# Side-chain replacements in a minibinder against a SnoaL-like polyketide cyclase

The target was a SnoaL-like polyketide cyclase from Actinomycetes.

Target sequence: MPDDELRTLYRKWLPDLWNAEPDSMSGLAADIFAPDAVAHWREGDDHHGPAEIAAQVRQGVLLFDDVVVTLDHGPIVDGELVAAQWTFRGRVKPGWEDVPAAPGTPVRYRGMDLLRASGGRFVEYWPFGDNLNLMTQLGALGT

Starting binder sequence: SVGLEDLDWDEMEEYFKARRKARLKLEAARGASPEELEEVEEEVEQMLRDTLDSIEERRRRKQ

Folding the sequences together gives this model.
């Protein structure tokens, strides 16, 4: 797959899918990920296929208000591998009453994506978000 | 135990619910003796650790 096609495919995922309307994300993911794709969100937390992968994104975006995801660096392509660095911004939603951070508090955290493509689609995905930073902003102090 | 950096969205919500319960217990102990406050703090820390342990156990069962 040519490098420019891989870059275009990645941009359909991030920032485009992440900034799309939540109800449209499953359909968009079907054009990006193979039916048998695996996303390794956390150790022991694999998501299989475009619908499950999109559901994870939808859940995250809906936890916050005014979510904007930006592509900061990349995508960097080497063979069938794509890597990128991104930022997630949002604000604490009033409906998430259990977090100590006040509603409307801005949150921002960064991360990296690594993906492997085959047959014109992504088949494997390793997202790495700075989740401790996010948890701290929400008001989780170390135990 | 799983660490805070490893929680998915559902697990983050679960953890923050446990932290809210912990905060309410500390608030209910406001004005208690230093010894009683220390006991409540230990209880709260155990509640949070139990939550993380439960998350880790559920992940093992999924594997």
């Amino acid at each position: 797959m040519p490098d420019d096609e891989l870059r275009t495919l990645y941009r359909k995922w991030l920032p485009d899918l992440w900034n799309a309307e939540p109800d449209s994300m499953s359909g968009l993911a079907a054009d990006i990920f193979a039916p048998d794709a695996v996303a390794h969100w956390r150790e022991g937390d694999d998501h299989h296929g475009p619908a499950e992968i999109a559901a994870q994104v939808r859940q995250g975006v809906l936890l916050f208000d005014d979510v904007v995801v930006t592509l900061d660096h990349g995508p960097i392509v080497d063979g069938e591998l794509v890597a990128a660095q991104w930022t997630f911004r949002g604000r604490v939603k009033p409906g998430w009453e259990d977090v100590p951070a006040a509603p409307g508090t801005p949150v921002r955290y960064r991360g990296m994506d690594l993906l492997r493509a085959s047959g014109g689609r992504f088949v494997e995905y390793w997202p790495f978000g700075d989740n401790l930073n996010l948890m701290t902003q929400l008001g989780a102090l170390g135990t | 135990s799983v660490g805070l950096e490893d929680l998915d969205w559902d697990e983050m919500e679960e953890y923050f619910k446990a932290r809210r319960k912990a905060r309410l217990k500390l608030e209910a102990a406001r004005g208690a003796s230093p010894e009683e406050l220390e006991e409540v703090e230990e209880e709260v820390e155990q509640m949070l650790r139990d939550t993380l342990d439960s998350i880790e156990e559920r992940r093992r069962r999924k594997q």

All structures and binding changes described here were computed, not measured.

## Step 1: D to Y at position 8 and F to R at position 16

With these replacements, the binder was predicted to bind less strongly than the starting design, which remained the baseline. F16, in the binder's first helix, had rested against a largely nonpolar target patch including V99, P100, M135 and L138. The variant docked differently, with R16 near the like-charged target R42, while Y8 in the binder's N-terminal loop met target L63, W96, D98 and V99. Loss of the phenyl ring may have driven the rearrangement, although the replacements were not separated.

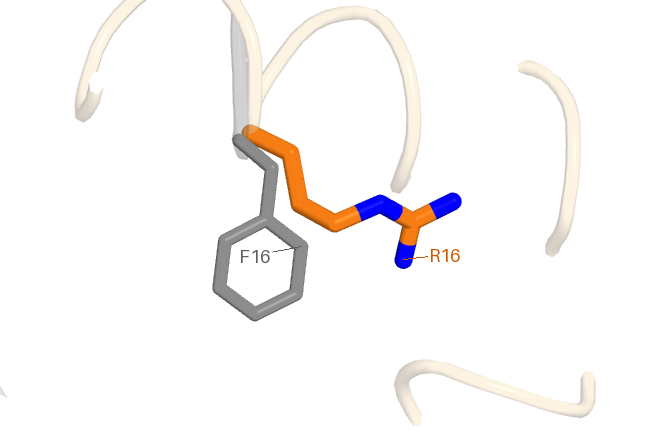
F to R at position 16, with the old binder laid onto the new pose; close-ups show old side chains in gray, new ones in orange and target residues in blue, though none is near enough here. Here and below, any dashes link polar atoms that lie close in one sampled model; some don't hold up in repeat predictions, and the text doesn't count them.

## Step 2: R to H at position 19

In this variant, predicted recognition of the target was far poorer. R19, in the binder's first helix, had lain against target A140, whereas the variant could not be placed reliably. The shorter histidine may have supported that contact less well in this sequence. The baseline was kept.

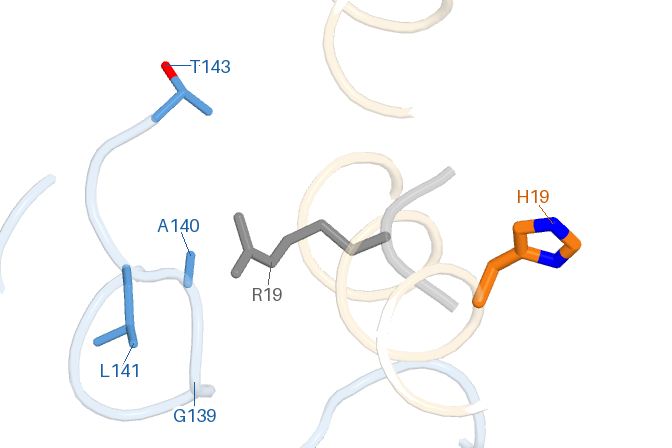
R to H at position 19, overlaid on the earlier pose beside target G139, A140, L141 and T143.

## Step 3: D to N at position 8 and E to R at position 41

Computed affinity following these replacements turned out higher. Binder D8 had sat near target D45, another negative charge, and the neutral N8 hydrogen-bonded to it instead. Position 41, in the binder's second helix, made no lasting target contact before or after. Relief of repulsion was therefore the likelier explanation, though untested alone. Binder E5 lost its packing with target L132, and binder D6 its backbone hydrogen bond to target R42. Both replacements entered the baseline.

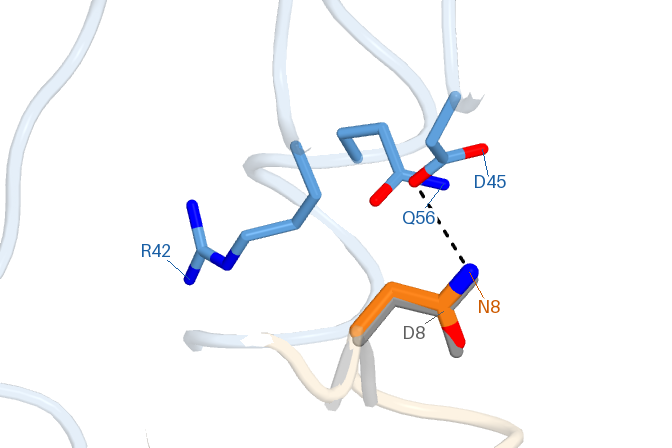
D to N at position 8, with target R42, D45 and Q56.

## Step 4: R to H at position 19

Given this replacement, the new baseline was expected to bind far less strongly. Binder R19 now hydrogen-bonded to the backbone of target A140 and G142, whose carbonyls would suit a long, positively charged donor. Histidine again left the docking uncertain, and arginine was retained.

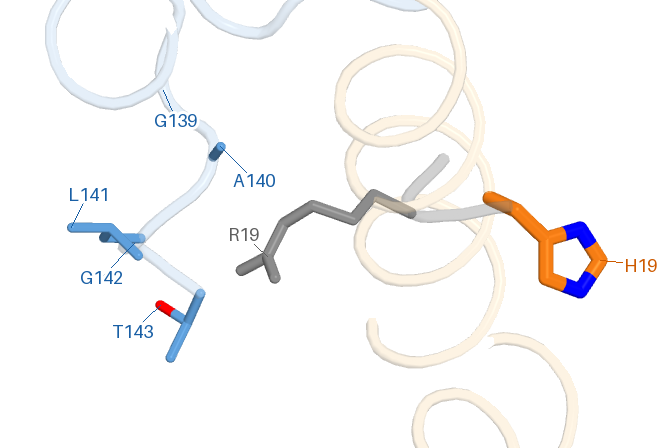
R to H at position 19, superposed on the earlier pose near target G139 through T143.

## Step 5: D to G at position 6 and Q to F at position 63

Modelled recognition was poorer in this variant. Binder position 6 only grazed target R42 with either residue, and the binder's C-terminal residue stayed against target G44. Elsewhere, binder E5 took over from L4 against target L132, and binder W9 gained packing with target Q56 and Y109. Glycine may have loosened the loop, but the contacts gave no clear explanation. Neither replacement was kept.

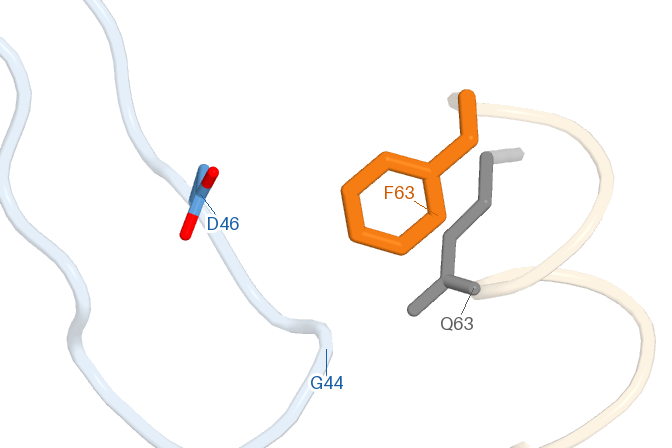
Q to F at position 63, with target G44 and D46.

## Step 6: L to I at position 7 and M to E at position 12

Predicted affinity after this pair was much lower. Binder L7 had only brushed the target, but M12 in the first helix had nestled against target W96, M135 and L138. No dependable complex emerged for the variant. A carboxylate among those hydrophobic side chains was plausibly costly, although the isoleucine could also have contributed. The baseline stood.

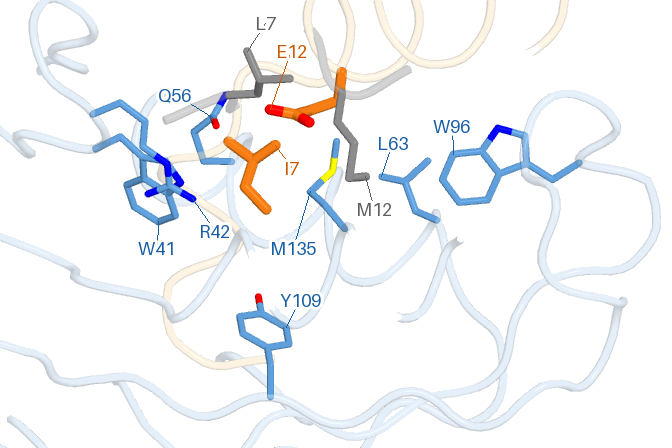
M to E at position 12 and L to I at position 7, laid onto the earlier pose near target W41, R42, W96 and M135.

## Step 7: L to I at position 4

With this replacement, the binder was predicted to bind more strongly. L4, in the binder's N-terminal loop, had touched target L132, and I4 reached both L132 and M135. Binder E5 and W9 also gained packing with target L132 and Q56, respectively, although binder E11 came near the like-charged target D45. The different branching may have seated the loop better on this nonpolar target helix. The variant became the baseline.

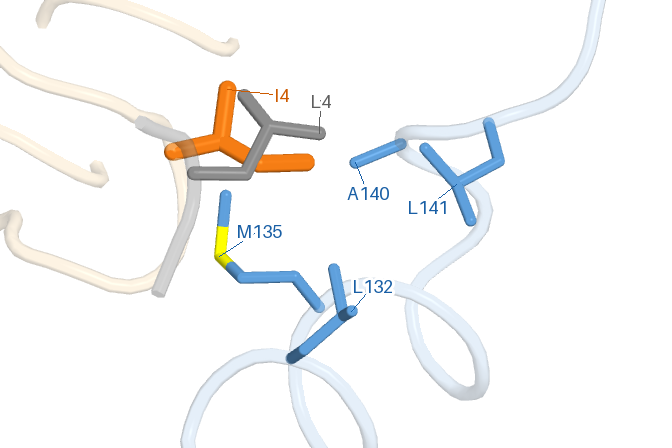
L to I at position 4, with target L132, M135, A140 and L141.

## Step 8: Y to I at position 15, R to N at position 59 and K to S at position 62

In this variant, computed recognition was far poorer. Binder Y15 had leaned on target M135. In the binder's second helix, R59 had hydrogen-bonded to the backbone of target E43 and lain along G44 and D45, while binder K62 had no persistent partner. The variant had no reliable placement, perhaps because contacts from both helices were disturbed together. The baseline was unchanged.

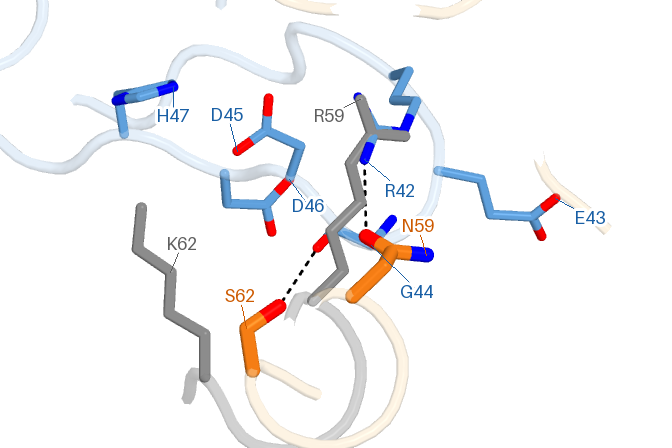
R to N at position 59 and K to S at position 62, with target R42 through H47.

## Step 9: E to D at position 13 and R to M at position 59

Modelled affinity following these replacements turned out far lower. Binder E13 had packed against target L63 and W96; the shorter D13 hydrogen-bonded to W96 but brought its charge near target D98. Binder M59 touched target R42 and G44 without arginine's hydrogen bond to the E43 backbone. Either change could have been responsible. New salt bridges, from binder E11 to target R42 and binder K62 to target D45, evidently did not compensate, and the pair was dropped.

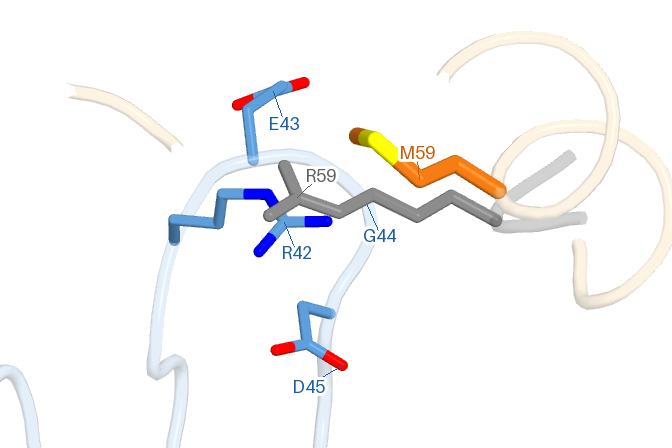
R to M at position 59, with target R42, E43, G44 and D45.

## Step 10: R to H at position 19

When the baseline carrying I4 received this replacement, it was expected to bind far less strongly. Binder R19 had still been hydrogen-bonded to the backbone of target A140 and G142, and the variant's docking was too uncertain to show whether histidine could do likewise. The baseline was kept.

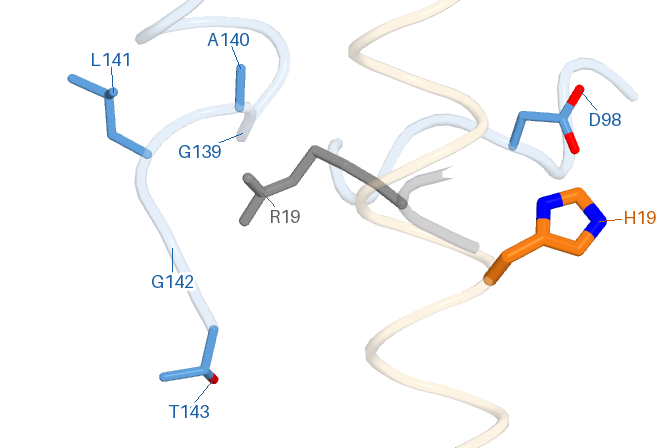
R to H at position 19, overlaid on the earlier pose with target D98 and G139 through T143.

## Step 11: R to E at position 19

In the glutamate variant, predicted recognition was much poorer, and no binding mode was well defined. A carboxylate cannot donate the hydrogen bonds that binder R19 had made to the backbone of target A140 and G142, which probably contributed. The replacement was not carried forward.

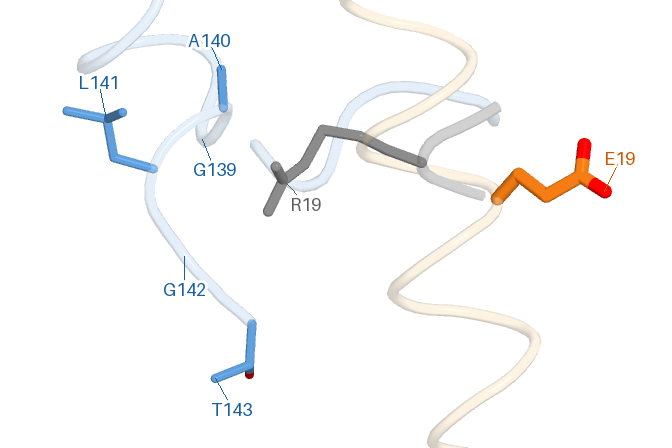
R to E at position 19, laid onto the earlier pose beside target G139 through T143.

## Step 12: L to E at position 7

Computed affinity after this replacement was far lower, with no trustworthy placement. Binder L7 had made a backbone hydrogen bond to target R42, which glutamate could in principle preserve, so that contact did not explain the loss. A charge may have been poorly tolerated near nonpolar target residues such as W41 and V57. Leucine was retained.

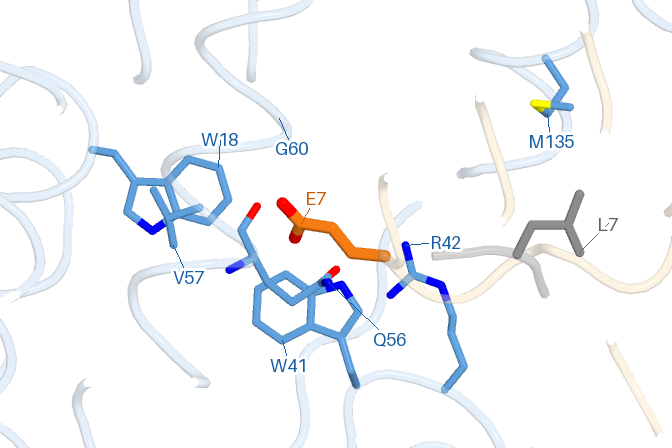
L to E at position 7, superposed on the earlier pose near target W18, W41, R42 and V57.

## Step 13: I to L at position 4, R to H at position 19 and A to S at position 32

With these replacements, the binder was predicted to bind more strongly. Binder L4 kept the contacts of I4 with target L132 and M135. Binder H19 preserved the hydrogen bonds to the backbone of target A140 and G142 and added packing with T143. Binder R23 gained target P100, and binder M12 exchanged target L138 for W96.

Histidine alone had fared badly in steps 2, 4 and 10. This sequence differed from the step 4 variant only by S32, a binder loop residue with no stable target contact, so the contacts did not explain the reversal. All three replacements entered the baseline.

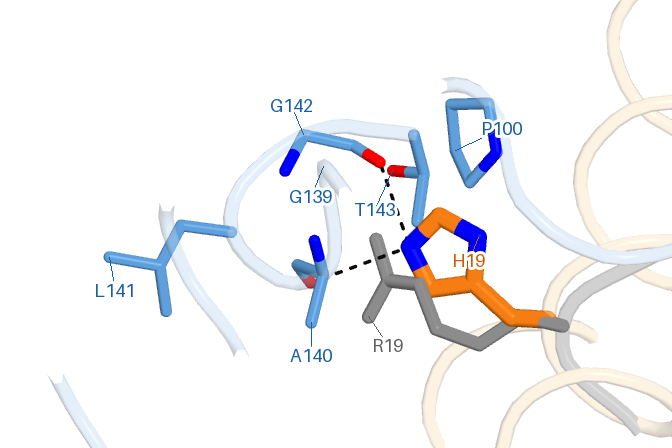
R to H at position 19, with target P100 and G139 through T143.

## Step 14: W to Q at position 9, M to T at position 12 and H to T at position 19

Modelled recognition was far poorer in this variant, which could not be docked with confidence. Binder W9 had fitted against target Q59, G60, L63, F64 and L134 while hydrogen-bonding to the Q56 backbone. Smaller polar residues presumably gave up much of this packing, along with that of binder M12 and H19, but their separate effects were unresolved. The baseline stood.

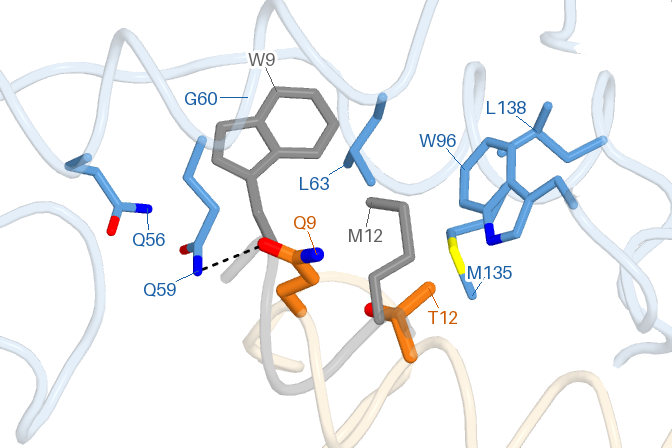
W to Q at position 9 and M to T at position 12, with target Q56, L63, W96 and M135.

## Step 15: R to K at position 23

Predicted affinity following this replacement turned out lower. R23, in the binder's first helix, had hydrogen-bonded to the backbone of target D98 and rested on P100 and T143. Lysine only skimmed target P100, and binder H19 lost its contacts with target G142 and T143. Since the charge was conserved, arginine's reach and broad guanidinium group appeared to matter. Arginine was kept.

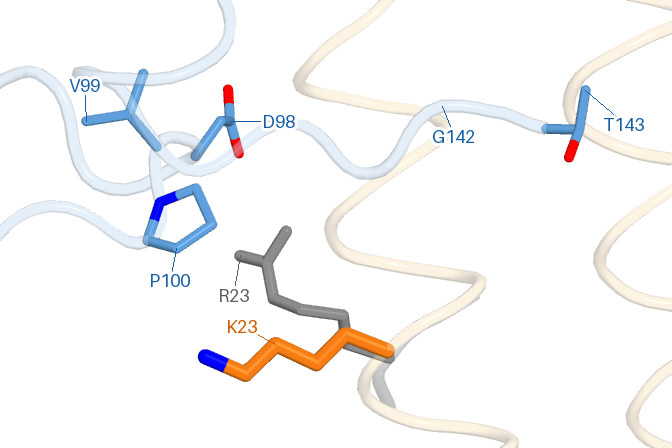
R to K at position 23, with target D98, V99, P100, G142 and T143.

## Step 16: W to Y at position 9, M to F at position 12 and E to L at position 13

So altered, the binder was expected to bind far less strongly. Binder Y9 stayed on the target helix from Q56 to L63, but lacked tryptophan's hydrogen bond and its contacts with target F64 and L134. Binder F12 met target L134 and M135 in place of W96 and M135, while binder L13 kept the partners of E13. Loss of the larger indole ring was a plausible cause, though not isolated. Despite a new salt bridge from binder R20 to target E97, the variant was set aside.

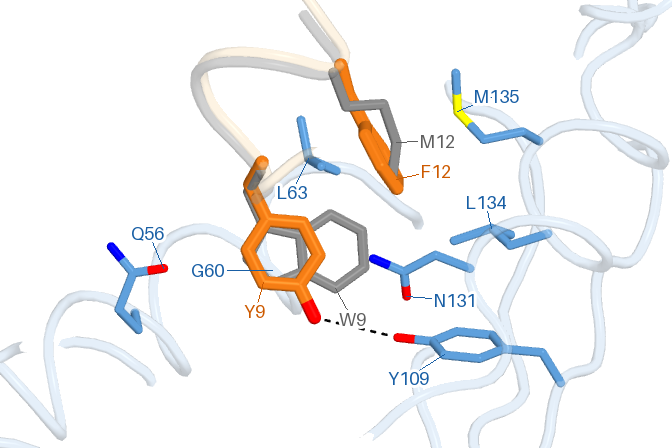
W to Y at position 9 and M to F at position 12, with target Q56, L63, L134 and M135.

## Step 17: F to R at position 16

In this variant, computed recognition was much poorer, and no reliable complex formed in the model. Binder F16 had been surrounded by target W96, D98, V99, P100, M135, L138 and A140. Made alone here, unlike in step 1, the replacement suggested that this mostly hydrophobic site suited a phenyl ring far better than a charged group. The baseline was unchanged.

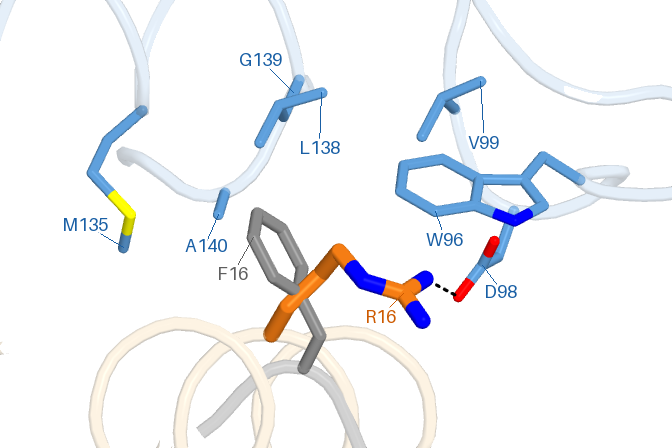
F to R at position 16, with target W96, D98, V99, M135 and L138.

## Step 18: K to H at position 17 and H to N at position 19

Modelled affinity after this pair was lower. Binder H17 stayed against target D98 and added a hydrogen bond to it. Binder N19 bonded to the backbone of target L141 instead of A140 and G142, and target T143 lost its packing with binder positions 19 and 26. The altered hold on this target loop may have outweighed the new bonds. Neither replacement was kept.

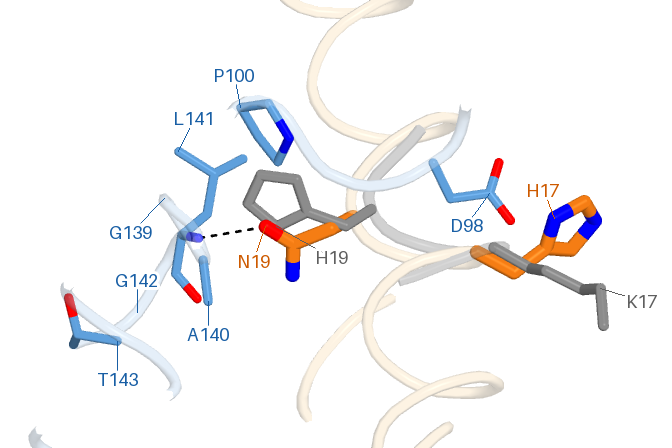
H to N at position 19 and K to H at position 17, with target D98, P100 and G139 through T143.

## Step 19: H to Y at position 19

With tyrosine here, the binder was predicted to bind less strongly. Binder Y19 lay against target P100, A140 and L141 and, like asparagine, hydrogen-bonded to the L141 backbone. The bulkier ring apparently did not make up for histidine's bonds to target A140 and G142 or its contact with T143. Histidine was retained.

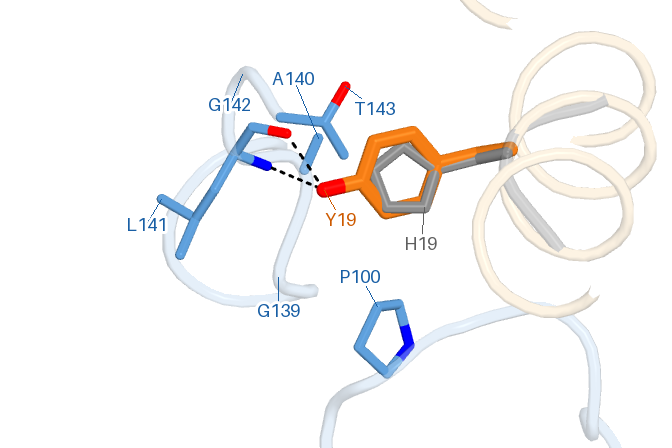
H to Y at position 19, with target P100 and G139 through T143.

## The final design and what the predictions favored

The step 13 design was the best overall, with a confidently modelled interface and far better predicted binding than the start. Its net replacements were D to N at position 8, R to H at position 19, A to S at position 32 and E to R at position 41.

Final binder sequence: SVGLEDLNWDEMEEYFKAHRKARLKLEAARGSSPEELEEVREEVEQMLRDTLDSIEERRRRKQ

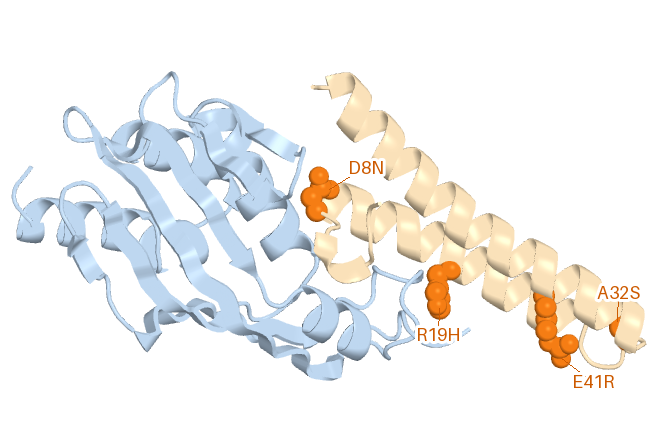
The whole final complex, with the target in pale blue, the binder in pale orange and side chains differing from the start as orange spheres.

The predictions favored a hydrophobic face on the binder's first helix: tryptophan at position 9 against target L63, F64 and L134, methionine at 12 against target W96 and M135, and phenylalanine at 16 among target V99, P100 and L138. Of these, only position 16 was varied alone. In the binder's N-terminal loop, they favored aliphatic residues at 4 and 7 and, probably, a neutral hydrogen-bonding residue at 8 opposite target D45.

Around this core, they favored hydrogen bonds to the target backbone, from binder R23 to D98, from binder R59 to E43, and from binder position 19 to A140 and G142. Arginine served at 19 in several backgrounds, histidine only in the one containing S32. They disfavored glutamate at binder positions 7 and 19, arginine at 16 and lysine at 23. On the weaker evidence of combined replacements, they also disfavored a smaller residue at 9, a charge at 12, a shorter acid at 13 and loss of arginine at 59.